Client: The target is small ubiquitin-related modifier 2-like, from Felidae: MGDEKPMEGVKTESNDYSNLKMVGQNASVGQFSIKMHISLSKIMEAYCEQQDLSMRQIRFQSDGQPINATDTPAQLDMEDEDTIMGSRI

The starting minibinder is: DPPLPPPRATTIRDGDRVTFRVEGAARVDGDVITVIYTSTVPADTPDLEAIHRRRLRLLRRALARLAANQ

Computed backbone of the complex, before any changes:
Amino acid sequence: MGDEKPMEGVKTESNDYSNLKMVGQNASVGQFSIKMHISLSKIMEAYCEQQDLSMRQIRFQSDGQPINATDTPAQLDMEDEDTIMGSRI
Amino acid sequence: DPPLPPPRATTIRDGDRVTFRVEGAARVDGDVITVIYTSTVPADTPDLEAIHRRRLRLLRRALARLAANQ
């Protein structure tokens, strides 16, 4: 078994991850590499844990629209490197 | 499945600012989610080491939360 090479001979796991950023009102940035079908609520909960806040204290928006608990990046037509904005309620 | 690497923390100094970067991974429903958190403080902030430890602890909690949401 050889080392990885570009393009060919590479073991294939899923390669459809996207990097999404979560930005709050402070100088903290969370970056999550997730598949496009994963519920955004999972990373919103993880972000809140990292900020030592509850989900009730933050509203998350993508492109100016609130994110629902069951939304996925695919459903919101998000692209790699897109940003989710968090603001305190 | 192979074990995930343990969480890591690094410090990046840029002039009068220090950035703490913590990273890790969690397995969620067969997929791997990677998480990177960065935070930046003035370099003269008291107790930088305590801030570093707290950021890593909070990352571990976030990773555990992700893993539990199977």

Where do they meet?

Consultant: The binder's third strand pairs with the target strand around V29 to S33. Its helix lies against target K42, E45, A46, E49 and Q50, with arginines reaching acidic E49 and D52. All structures and outcomes here, whether gains, losses or ties, are computed estimates rather than measurements. Each variant is compared with the baseline, the best design so far.

Client: What about changing the binder's I to A at position 36, L to I at 59 and R to L at 65?

Consultant: That is predicted to be damaging. Backbone hydrogen bonds at 36 and 59 survive, but leucine cannot keep the arginine's salt bridge to target E49, a possible cause.

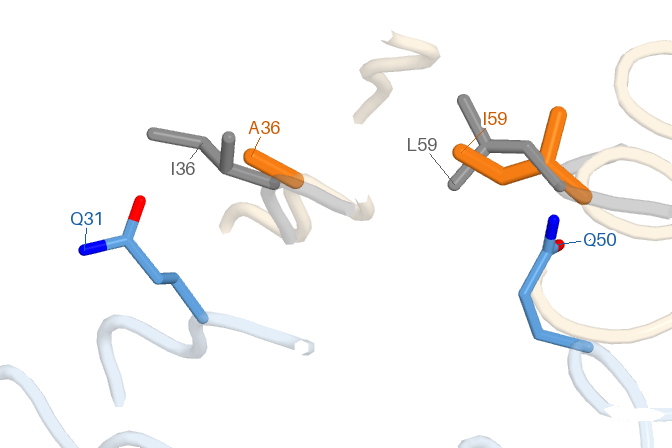
I to A at 36 and L to I at 59 beside target Q31 and Q50, with old side chains gray, new ones orange and target residues blue. These views use one predicted model apiece and draw its polar contacts as dashes; the text goes by what most predictions agree on, which may be fewer bonds.

Client: D to S at position 31, I to M at 36 and L to M at 58?

Consultant: These are predicted to be tolerated, with little change, so the baseline stays. Both methionines pack against the target. Serine loses the salt bridge to target K35, suggesting that it is dispensable here.

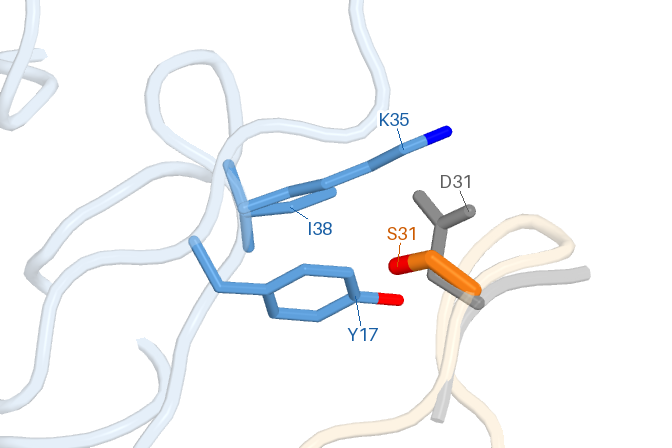
D to S at 31, with target Y17, K35 and I38.

Client: R to V at position 55, A to L at 62 and L to A at 66?

Consultant: The combination is predicted to be severely damaging, leaving no reliable binding arrangement. A62 and L66 originally sit against target A46, so enlarging one and shrinking the other may spoil the helix's fit.

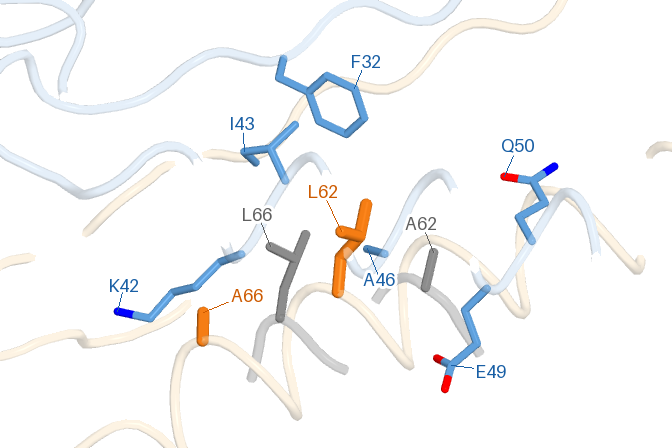
A to L at 62 and L to A at 66, around target K42 and A46.

Client: V to M at position 22, Y to L at 37 and T to I at 38?

Consultant: Highly damaging, the predictions say. M22 remains marginal and I38 keeps its backbone pairing. L37 trades target V29 for G30 and F32; losing the flat aromatic ring may matter.

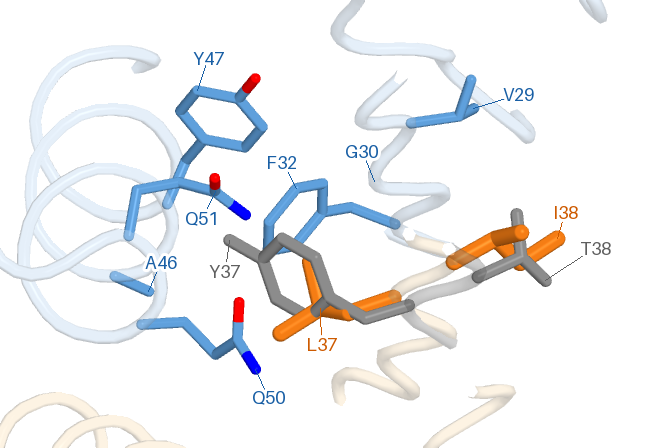
Y to L at 37 and T to I at 38, near target V29, F32 and Q50.

Client: D to Y at position 31, L to I at 58 and R to E at 61?

Consultant: This variant is predicted to be very damaging, and its placement is uncertain. Glutamate where arginine lay against target E49 could introduce charge repulsion.

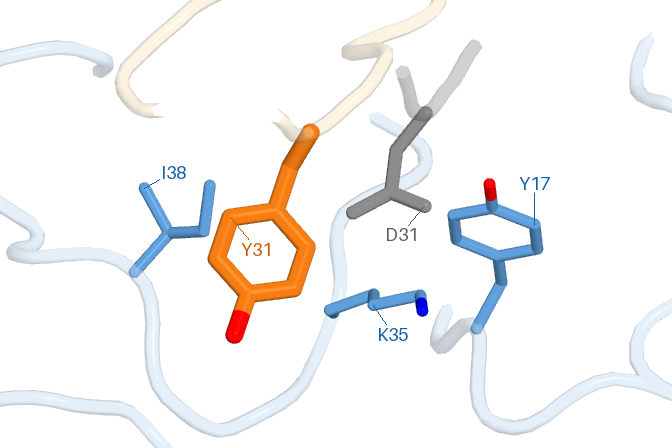
D to Y at 31, beside target K35 and I38.

Client: T to Y at position 38 and N to W at 69?

Consultant: The pair is predicted to be strongly damaging. Strand pairing at 38 holds. Tryptophan, just past the helix, packs against target S41, K42 and E45 but loses asparagine's hydrogen bonds, perhaps a poor trade on this polar patch.

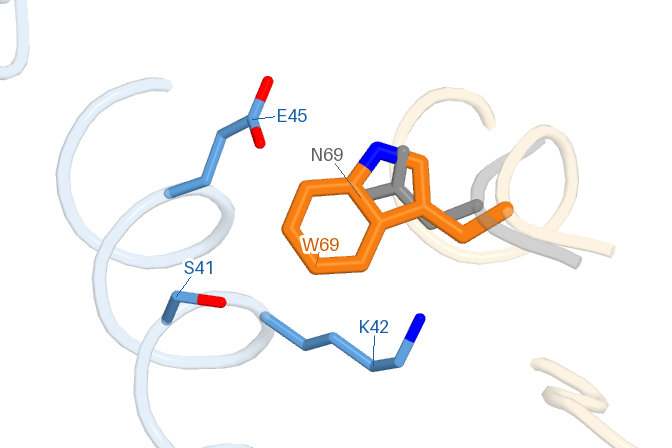
N to W at 69, with target S41, K42 and E45.

Client: R to L at position 54, L to M at 58 and L to K at 59?

Consultant: Together they are predicted to be severely damaging, with no dependable docking. M58 and loss of the bridge from R54 to target D52 both occur in the tolerated variant, so suspicion falls on L54 itself or K59.

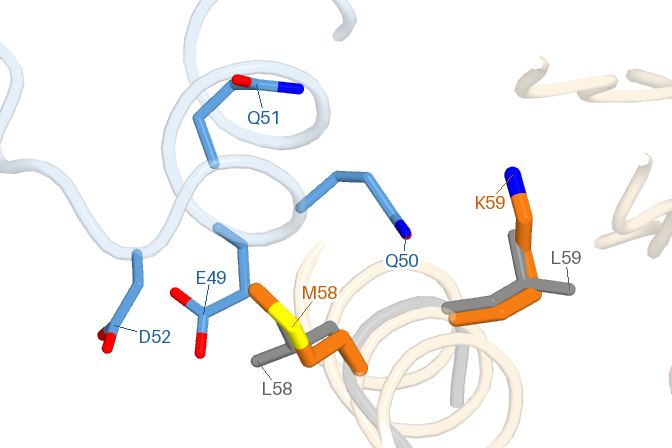
L to M at 58 and L to K at 59, overlaid on the baseline's pose near target Q50 and D52.

Client: R to H at position 54, R to L at 61 and N to D at 69?

Consultant: Expect a very damaging effect. H54 lets go of target D52, L61 still touches target E49, and D69 brings negative charge close to target E45, probably causing repulsion.

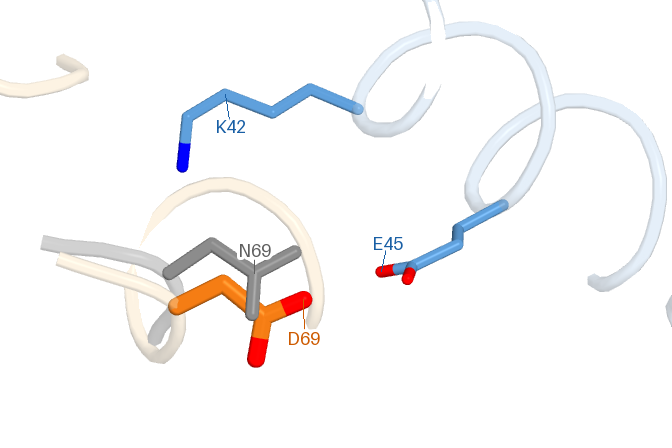
N to D at 69, beside target K42 and E45.

Client: D to A at position 31, T to I at 34 and N to H at 69?

Consultant: These are predicted to be highly damaging. No trustworthy complex emerges, so contacts cannot show whether the strand replacements or the histidine are responsible.

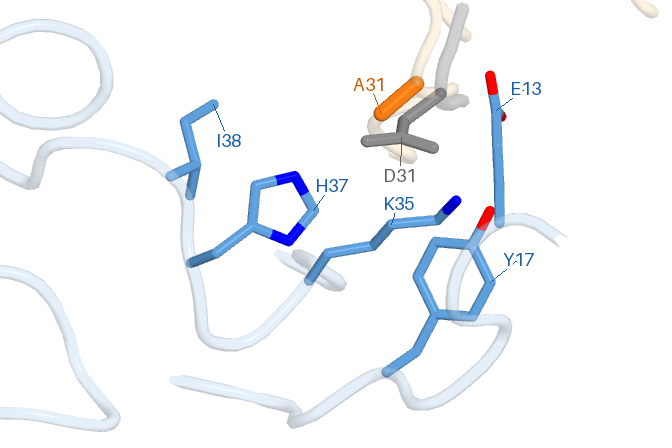
D to A at 31, near target Y17 and K35.

Client: V to W at position 32, I to H at 33 and R to K at 65?

Consultant: The prediction is that they are damaging. W32 keeps its backbone bond to target Y17, and H33 adds contacts with target K35 and I38. However, K65 lacks the bridge to target E49, and binder R61 and A62 leave that residue, which may outweigh those additions.

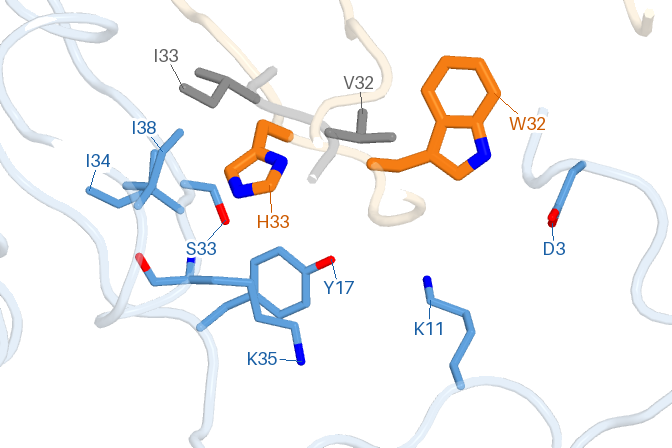
V to W at 32 and I to H at 33, with target Y17, I34 and K35.

Client: V to T at position 35, A to I at 62 and L to P at 66?

Consultant: This set is predicted to be damaging. T35 still meets target F32 and I62 adds contacts, but P66 only grazes target K42. Binder L58 and L59 release target Q50, suggesting a shifted helix.

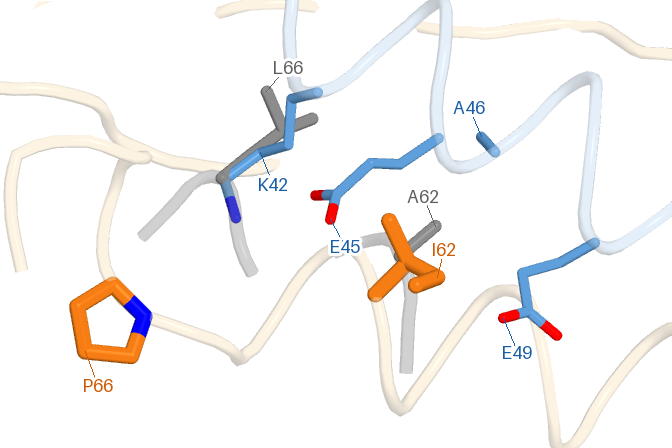
A to I at 62 and L to P at 66 near target K42 and A46, with the old binder overlaid on the new pose.

Client: D to R at position 31 and N to Y at 69?

Consultant: Both together are predicted to be severely damaging, without a credible pose. Arginine might repel target K35, while tyrosine might disturb the hydrogen bonding at 69.

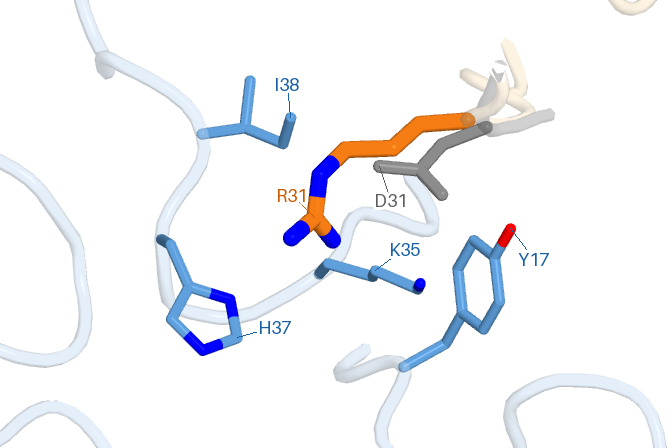
D to R at 31, overlaid on the baseline's pose beside target K35.

Client: T to V at position 34, Y to F at 37 and S to E at 39?

Consultant: This variant is predicted to be advantageous and becomes the baseline. V34 keeps its backbone pairing and now packs against target S33. F37 adds target S28 and Q51 to its contacts, while E39 still touches S28. Better nonpolar packing along the strand is a plausible explanation.

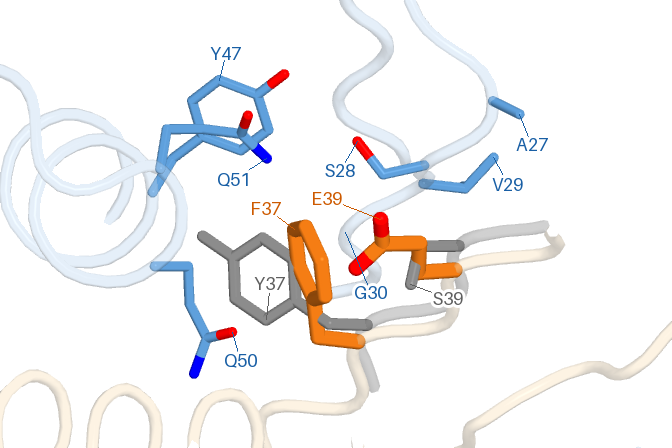
Y to F at 37 and S to E at 39, among target S28, V29, Q50 and Q51.

Client: V to A at position 35 and R to N at 55?

Consultant: The pair is predicted to be advantageous, and both carry forward. N55 gives up a hydrogen bond to target Q50. A35 still touches target F32, and binder F37 now reaches it too, perhaps because alanine leaves room.

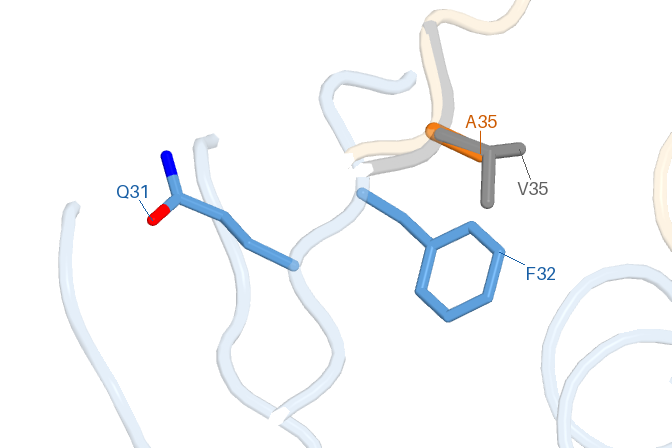
V to A at 35, with target Q31 and F32.

Client: V to T at position 32, R to K at 61 and R to Y at 65?

Consultant: They are predicted to be damaging. Position 32 remains peripheral. K61 keeps a bridge to target D52 and Y65 hydrogen-bonds to target E45, but both lose their salt bridges to target E49, likely the main cost.

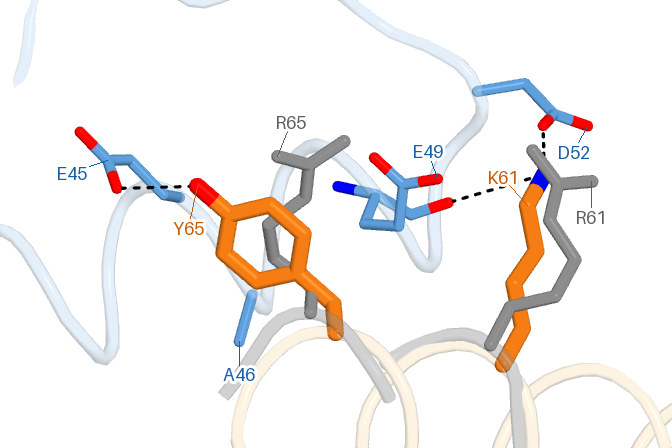
R to K at 61 and R to Y at 65, facing target E45, E49 and D52.

Client: F to Y at position 37 and R to K at 65?

Consultant: That too is predicted to be damaging. Tyrosine hydrogen-bonds to target S28 and Q51 but leaves G30 and F32. Lysine, though positive, again lacks the bridge to target E49. Either loss could be responsible.

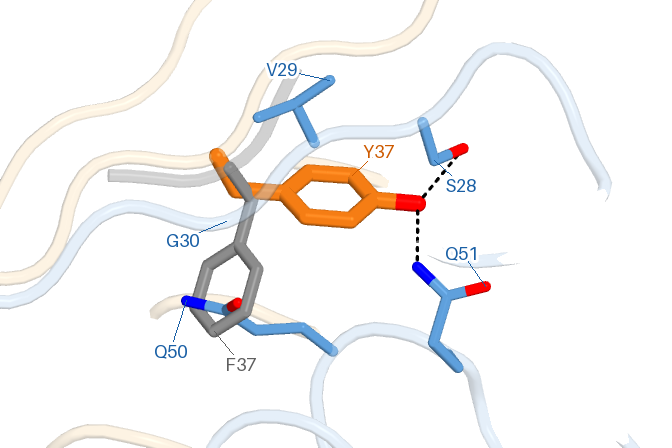
F to Y at 37 near target S28, Q50 and Q51, with the old binder overlaid on the new pose.

Client: I to A at position 33, R to M at 65 and L to M at 66?

Consultant: A strongly damaging result is predicted. A33 loses its packing against target I34 and I38, M65 abandons target E49, and M66 exchanges target K42 and I43 for F32. Strand and helix both seem to lose their grip.

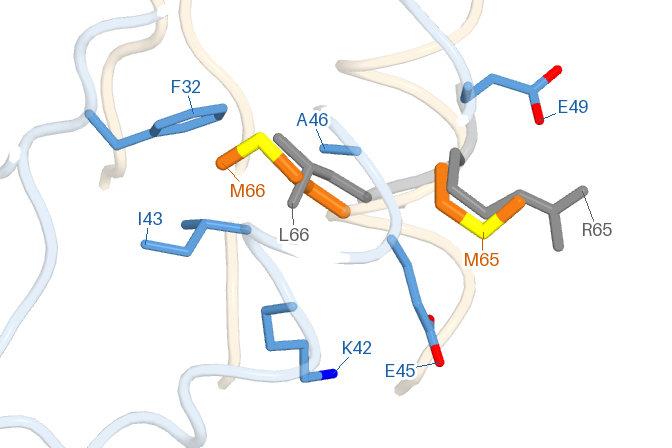
R to M at 65 and L to M at 66, near target F32, A46 and E49.

Client: R to I at position 61 and N to Q at 69?

Consultant: These are predicted to be very damaging. Isoleucine cannot bridge to target E49 or D52, and the longer glutamine loses the hydrogen bonds to target K42 and E45. Packing alone apparently cannot compensate.

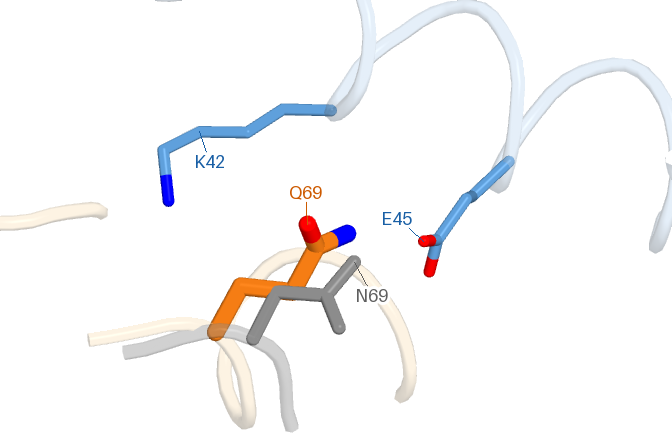
N to Q at 69, beside target K42 and E45.

Client: E to D at position 39, R to I at 57 and L to P at 59?

Consultant: The trio is predicted to be advantageous, making it the baseline. D39 packs against target S28, which glutamate only brushed. I57 and P59 make little or no contact, while binder L58 gains target D52 and A62 gains target Q50. Proline usually disrupts helices, and the contacts do not fully explain the gain.

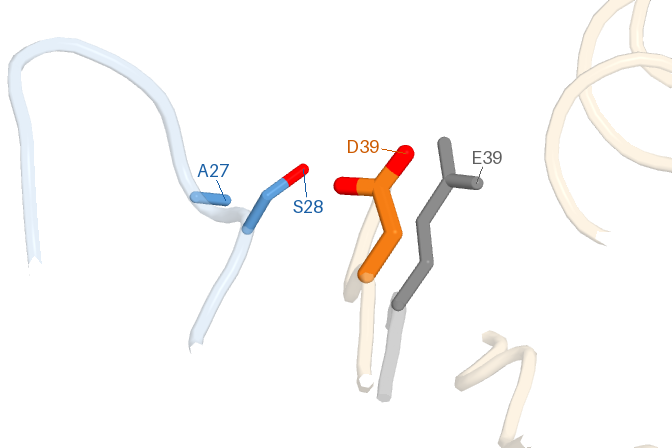
E to D at 39, with target A27 and S28.

Client: Which design is best overall?

Consultant: That one, with a confidently modelled interface and a large predicted advantage over the start: DPPLPPPRATTIRDGDRVTFRVEGAARVDGDVIVAIFTDTVPADTPDLEAIHRRNLILPRRALARLAANQ

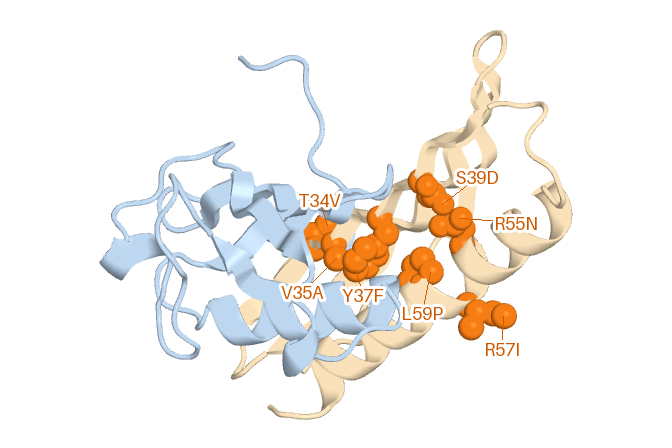
The final complex, target pale blue and binder pale orange, with side chains changed from the start as orange spheres.

Client: What does this target want from a binder?

Consultant: The predictions favor backbone pairing through binder positions 34, 36 and 38, supported by nonpolar side chains: I33 against target I34 and I38, V34 by target S33, and small A35 with aromatic F37 against target F32. On the helix, they favor compact A62 and aliphatic L66 over target A46, and arginines at 61 and 65 facing target E49.

They disfavor replacing those arginines, even with lysine, shrinking I33, or putting acidic or bulky residues in place of N69. Since replacements always come in groups, each of these preferences is an inference.